# Designing a nanobody against a DUF4142 domain-containing protein

Target, DUF4142 domain-containing protein: MKRLLIASGFAIVLASSAFGQSAAEKTGVNSLIGVAPKTEDFVTEAAASDMFEIASSKLALERSDDATKTFAQQMITDHQKTTEEIKALVSAGKVKATIPTDMSKSERNMLDKLQKLQGDDFVKQYHSDQEEAHEAAVDLFKRYGDGGDNADLKAWAAKTRPALEHHLQMAKDLNK

Starting nanobody, numbered sequentially along its chain: EVQLVESGGGLVQAGGSLRLSCVASGITISTRTLAWYRQPPGNERDWVATIMGVNIFYADSVKGRFTVSRDNAKNTLYLQMNSLEPEDTATYYCWDEEDNIWGQGTLVTVSS

Predicted complex (target, then binder):
Amino acid sequence: MKRLLIASGFAIVLASSAFGQSAAEKTGVNSLIGVAPKTEDFVTEAAASDMFEIASSKLALERSDDATKTFAQQMITDHQKTTEEIKALVSAGKVKATIPTDMSKSERNMLDKLQKLQGDDFVKQYHSDQEEAHEAAVDLFKRYGDGGDNADLKAWAAKTRPALEHHLQMAKDLNK
Amino acid sequence: EVQLVESGGGLVQAGGSLRLSCVASGITISTRTLAWYRQPPGNERDWVATIMGVNIFYADSVKGRFTVSRDNAKNTLYLQMNSLEPEDTATYYCWDEEDNIWGQGTLVTVSS
């Protein structure tokens, strides 16, 4: 039986156009091939990710062991800082983008799942979510810091990535 | 303004011990998340350990052999390294997460 890899080829073709570039970002094709999102998409993804991190970590402050609570407080502090720094770049006119007021639907679903959990089930899911979210964030910031189309935001992404990589290391340690 | 200065590196035989120090100025270490990293010769910088509040996190490769502590009165972060292996040979750096400040590094060489 012959099976065509049409889906993979189709996704690659979409990544080559302006409309396809935004769709390639949302479907994960840009991440797969290491391509930077456009500035508007980067700002949307980064700010939405911060909203998820802050909201999920506030739950962890209420429902977790001491090590996880300490990590969660750091996530609130740091992701509030990254959101405020993005806002500062936009308000200064250095970055032309709209800052979203809500997290993505996918992030909302992850948060809703966490809200239903308590005790060890919450902690295990939170640790898993933190590792997954920070893998995505490190990848996003690496791609934009390497190839982003706005010089100020590109430099900011590169400067910010070490903290996200450190978050990922701590999340991996917690998720063992 | 913020400055981190590592010391205590040197040559040690496999199985030996060293204690590294990181003296901070311009910040109060008791309020900061601080980490140890190491860069083996010709390689990328690797995470070693983090102190965050009263919690300490370790990379698997050093867990049980390395211990982080701090002396708030001396504004100093320590890395106690025991049971050293040749693979621990690297330049060791301390890092302040909030300001993204690195120290200059201190070289540890573990001979077989």

Every complex described here is a computer model, so the binding outcomes are predictions, not measurements.

## 1. N55->H

In the binder's CDR2, N55 rests against target A67 and hydrogen-bonds to T70. What does N55->H do?

It brings a predicted gain and becomes the working design. H55 lies against target D66, A67 and T70. The broader ring probably covers enough of this helix to outweigh the lost hydrogen bond.

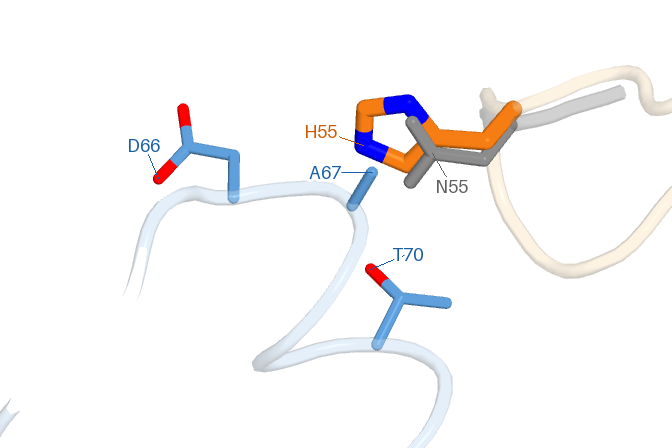
N55->H beside target D66, A67 and T70, with the old side chain gray, the new one orange and target residues blue. The close-ups each come from a single predicted structure, whose polar contacts are dashed; only those that persist from model to model count as bonds in the text.

## 2. F57->T

Binder F57, in CDR2, nestles against target M170 and L174. How does F57->T fare?

The modelled interaction gets much weaker, and the substitution is dropped. T57 meets target D173 instead. Threonine is probably too short to cover the hydrophobic pair, and new contacts elsewhere do not compensate.

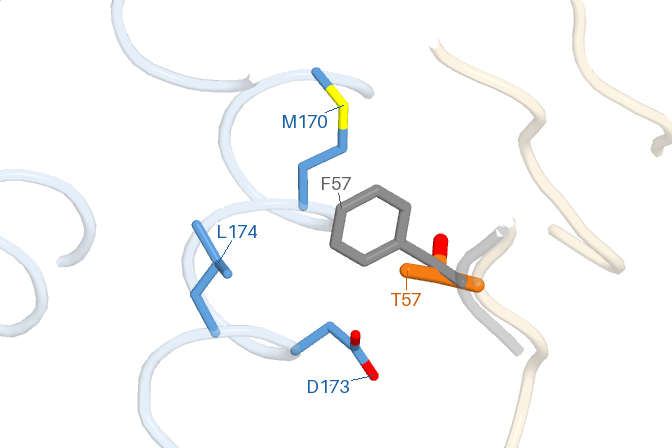
F57->T with target M170, D173 and L174.

## 3. T33->N

CDR1 residue T33 hydrogen-bonds to target Q74. What follows from T33->N?

A large predicted loss rules it out. N33 still bonds to Q74, but binder W47 loses target M170 and D173, and binder W95 loses P162. The differently shaped side chain may shift how the whole binder sits.

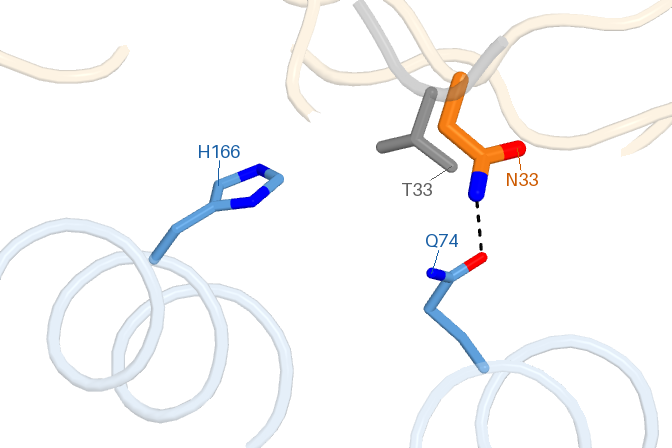
T33->N with target Q74 and H166.

## 4. W95->T and E97->D

In CDR3, W95 covers target P162, A163 and H166, while E97 sits near the like-charged target D78. What happens with W95->T and E97->D together?

The predicted loss is large, with no reliable placement of the binder, so neither is kept. Removing the broad tryptophan ring could be costly, and aspartate retains the negative charge, but the two effects cannot be separated.

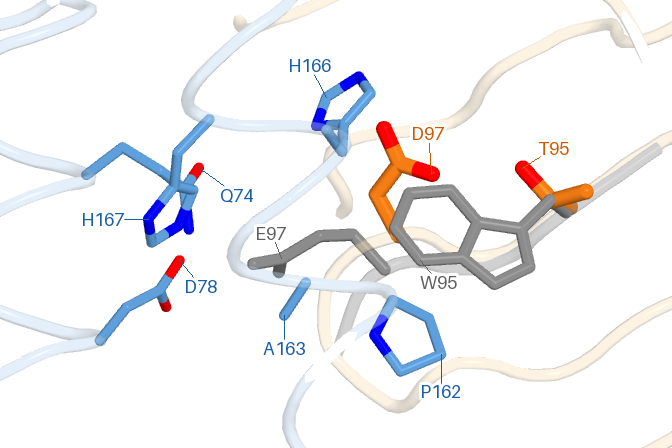
W95->T and E97->D laid onto the earlier pose, with target D78, P162, A163 and H166.

## 5. T33->S and Y58->W

Binder T33 bonds to target Q74, and Y58 in CDR2 only grazes target D173. How do T33->S and Y58->W compare with the working design?

The modelled interaction gets weaker, and the pair is set aside. S33 merely brushes Q74 and H166, while W58 bonds to D173 through its backbone. Binder W47, W95 and N100 all lose contacts, suggesting a looser fit, though this candidate cannot show which substitution is responsible.

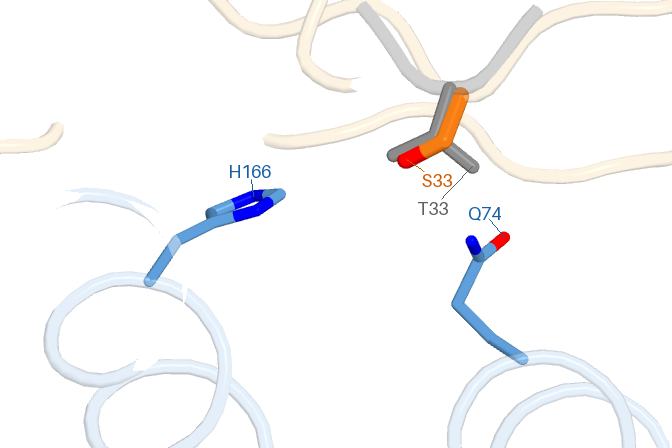
T33->S with target Q74 and H166.

## 6. T50->I and G53->Y

In CDR2, T50 hydrogen-bonds to target H166 and touches M170, while G53 has no lasting contact. What comes of T50->I with G53->Y?

Both are discarded after a large predicted loss that leaves the binder's position uncertain. Isoleucine lacks the hydroxyl for a side-chain hydrogen bond, and replacing glycine may strain the loop. Either could be the cause.

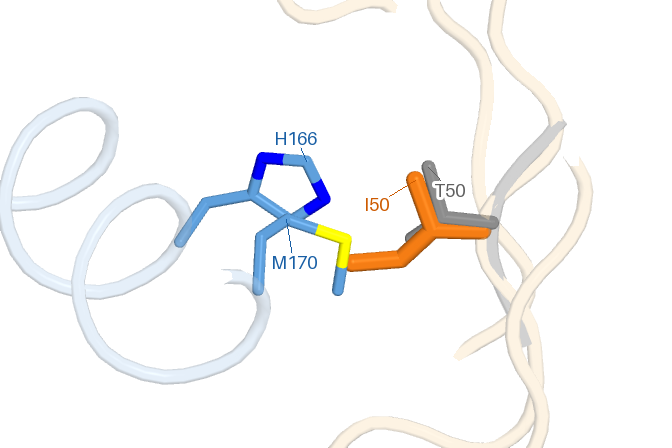
T50->I laid onto the earlier pose, with target H166 and M170.

## 7. E97->P

Binder E97 holds its negative charge close to target D78. What is the effect of E97->P?

The modelled interaction becomes far weaker, no dependable pose emerges, and E97 stays. Proline removes the charge conflict, but it also removes a polar side chain and constrains the backbone, which may distort CDR3.

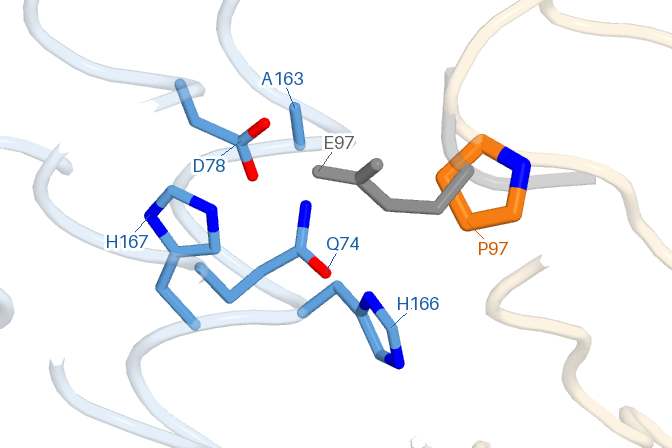
E97->P with target Q74, D78, H166 and H167.

## 8. T33->S and M52->F

Binder T33 bonds to target Q74, and M52 in CDR2 lies across target T70, Q74 and M170. Where do T33->S and M52->F lead?

They give a predicted loss and are not carried forward. S33 keeps the Q74 bond, while F52 touches T70, Q73 and Q74 but not M170. Binder W47, H55 and W95 each give up some contact. The rigid ring, the smaller serine or both may unsettle the fit.

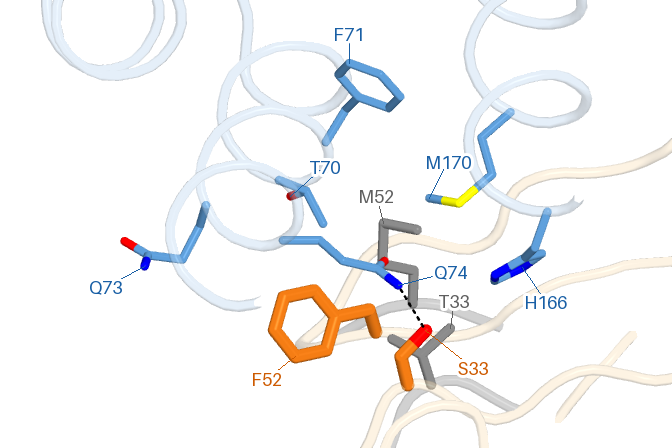
M52->F and T33->S with target T70, Q73, Q74 and M170.

## 9. G53->R and F57->Y

Binder G53 makes no consistent contact, whereas F57 sits on target M170 and L174. How does the model respond to G53->R plus F57->Y?

It predicts a large loss and cannot place the binder with confidence, so the working design stands. Tyrosine brings a hydroxyl to a hydrophobic patch, and arginine adds bulk and charge where the loop had no side chain. Their shares of the loss are unknown.

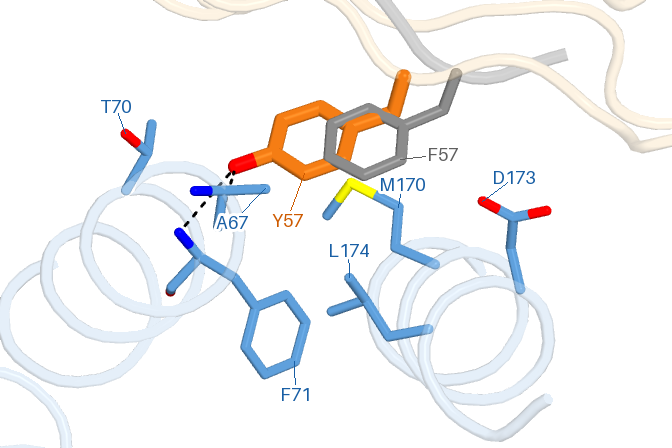
F57->Y with target M170, D173 and L174.

## 10. T33->S

Binder T33 hydrogen-bonds to target Q74. What does T33->S do on its own?

The result is a predicted loss, so threonine remains. The Q74 bond survives, and binder E97 gains bonds to target H166 and H167, but binder W47 loses M170 and D173 and W95 loses A163. Since asparagine also kept the Q74 bond and lost ground, threonine's branched shape probably helps seat the binder. T33->S could also account for the losses in candidates 5 and 8.

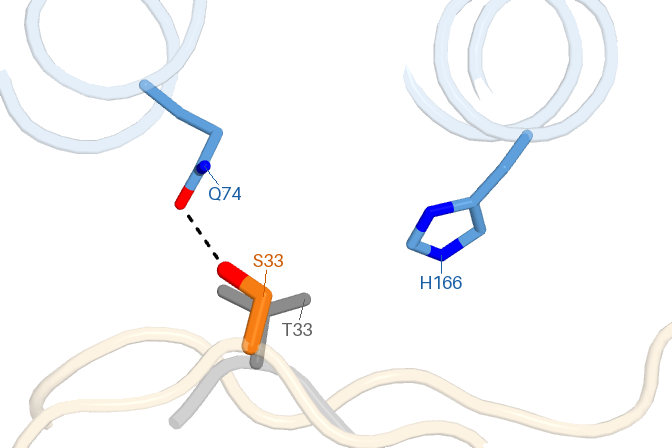
T33->S with target Q74 and H166.

## 11. E97->L

Binder E97 remains near the acidic target D78. How does E97->L turn out?

It is rejected with a large predicted loss and no trustworthy pose. As with proline, removing the negative charge is not enough. This partly polar site may need a side chain that can hydrogen-bond.

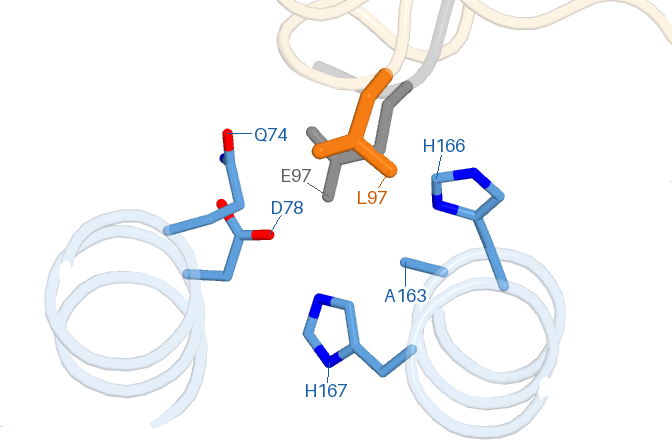
E97->L with target Q74, D78, H166 and H167.

## 12. M52->S and F57->H

Binder M52 touches target T70, Q74 and M170, and F57 touches M170 and L174. What do M52->S and F57->H do together?

The modelled interaction weakens sharply and the binder finds no clear position, so neither is retained. Both substitutions make a hydrophobic side chain smaller and more polar, which probably leaves this patch poorly covered. Neither can be blamed alone.

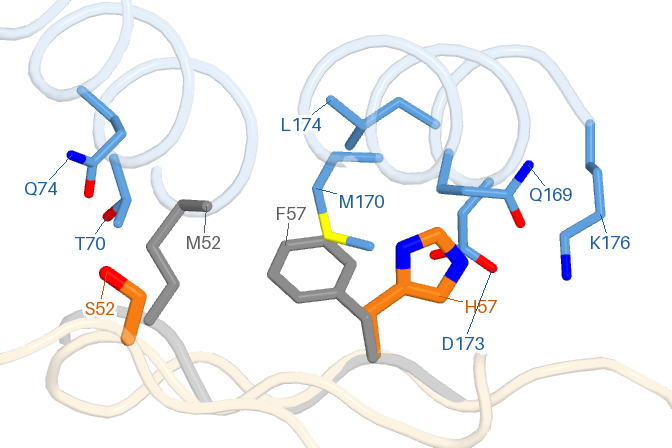
M52->S and F57->H laid onto the earlier pose, with target T70, Q74, M170 and L174.

## 13. Y58->F and E97->K

Binder Y58 makes only glancing contact with target D173, and E97 lies near target D78. What results from Y58->F with E97->K?

A large predicted loss, with the pose unresolved, leaves the working design unchanged. Lysine could in principle pair with D78, but its long, flexible chain may fit poorly. The missing tyrosine hydroxyl may also matter.

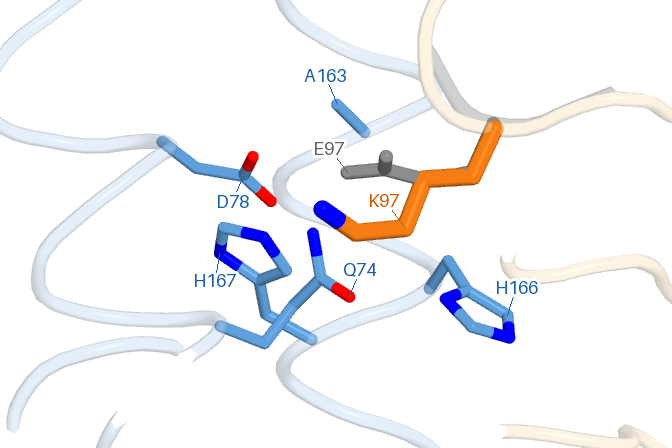
E97->K laid onto the earlier pose, with target Q74, D78, H166 and H167.

## 14. M52->L and V54->K

Binder M52 spans target T70, Q74 and M170, while nearby V54 has no regular partner. How do M52->L and V54->K fare?

The modelled interaction gets stronger, and both join the working design. L52 keeps T70 and Q74, and K54 forms a salt bridge with target D66. Binder H55 now hydrogen-bonds to D66 and the Y58 backbone to D173, although W47 and W95 lose some contact. The new polar bonds are a plausible reason, but neither substitution is tested alone.

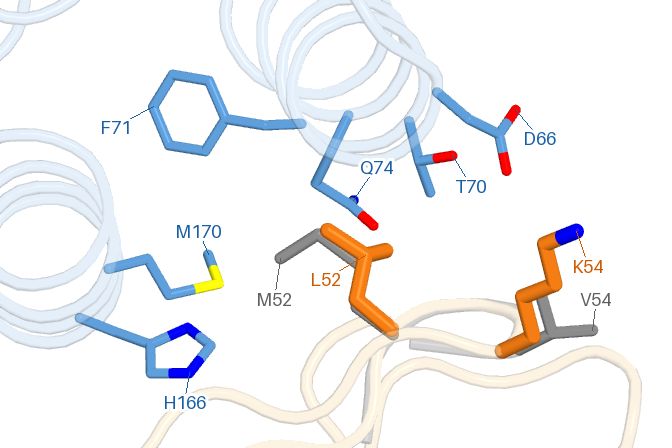
M52->L and V54->K with target D66, T70, Q74 and M170.

## 15. E97->L

In the updated working design, binder E97 hydrogen-bonds to target Q74 and is still near D78. What does E97->L do in this setting?

Again the predicted loss is large, and leucine is dropped. This time there is a defined pose, with L97 against target Q74 and H166. Nonpolar contact apparently cannot stand in for hydrogen bonding here.

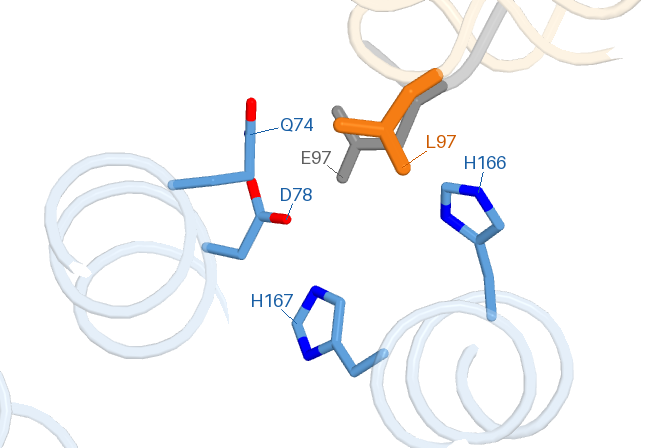
E97->L with target Q74, D78 and H166.

## 16. E97->H

Binder E97 has its bond to target Q74 and its like-charged neighbor, target D78. What changes with E97->H?

A predicted gain makes this the working design. H97 hydrogen-bonds to target D78 and H166 and rests against A163 and H166. Binder W95 regains P162, while binder E98 loses its backbone bond to target K81. Histidine probably suits the site by turning a repulsion into a hydrogen bond while offering a compact, flat ring, a combination none of the other replacements provides.

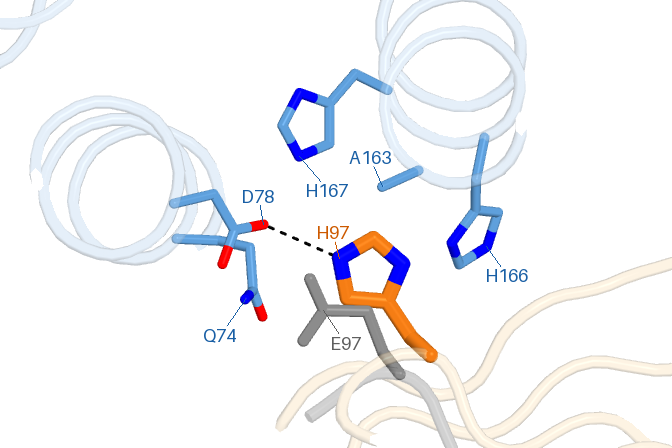
E97->H with target Q74, D78, A163 and H166.

## 17. I56->L and N100->D

In CDR2, I56 skims target D173, and in CDR3, N100 lightly touches target K159 and P162. What is the effect of I56->L with N100->D?

The modelled interaction is essentially unchanged, and the pair is not adopted. L56 still skims D173, and D100 only brushes K159, forming no salt bridge. Binder D60 is no longer close to the like-charged D173, with no evident benefit. Both substitutions are probably too peripheral to matter much.

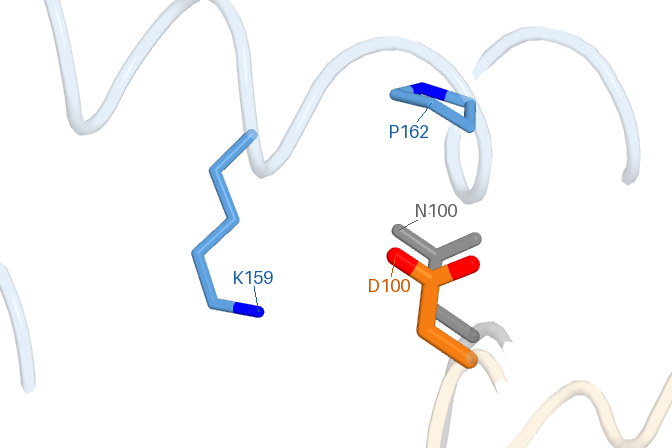
N100->D with target K159 and P162.

## What this target wants from a binder

The best design overall is candidate 16, carrying N55->H, M52->L, V54->K and E97->H. It shows a large predicted gain over the start, and its interface is modelled with confidence.

Final nanobody: EVQLVESGGGLVQAGGSLRLSCVASGITISTRTLAWYRQPPGNERDWVATILGKHIFYADSVKGRFTVSRDNAKNTLYLQMNSLEPEDTATYYCWDHEDNIWGQGTLVTVSS

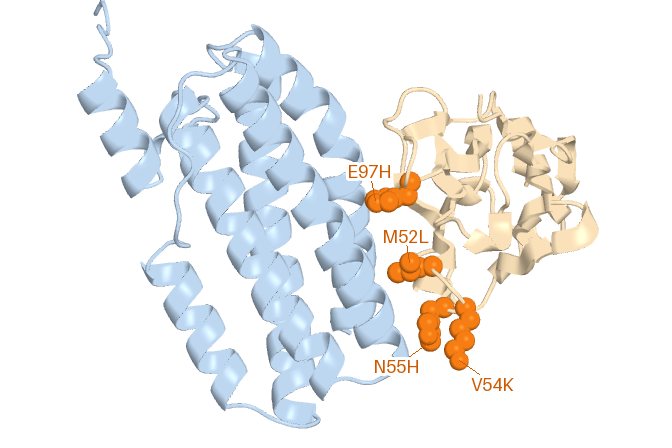
The final complex, with the target pale blue, the binder pale orange and side chains that differ from the start as orange spheres.

Along the target helix from D66 to Q74, the predictions favor histidine at binder position 55 and the pairing of hydrophobic L52, against target T70, F71 and Q74, with positive K54 beside target D66. Binder position 33 does best as threonine, even though other residues can also bond to Q74.

On the helix from P162 to L174, they favor keeping binder F57 over target M170, D173 and L174, W95 over P162 and H166, and T50 bonded to H166. The evidence for W95 and T50 comes only from contacts and paired substitutions. Between the helices, binder position 97 does best as histidine, whose polar ring links target D78 and H166. Framework residues complete the interface but are never varied: binder W47 touches target Q169, and binder D60 and K63 form salt bridges with target K176 and D173, respectively.

The predictions argue against leucine or proline at binder position 97, serine or asparagine at 33, and a small polar residue at 57. Bulky replacements for G53 and lysine at 97 are also suspect, though each appears only alongside another substitution.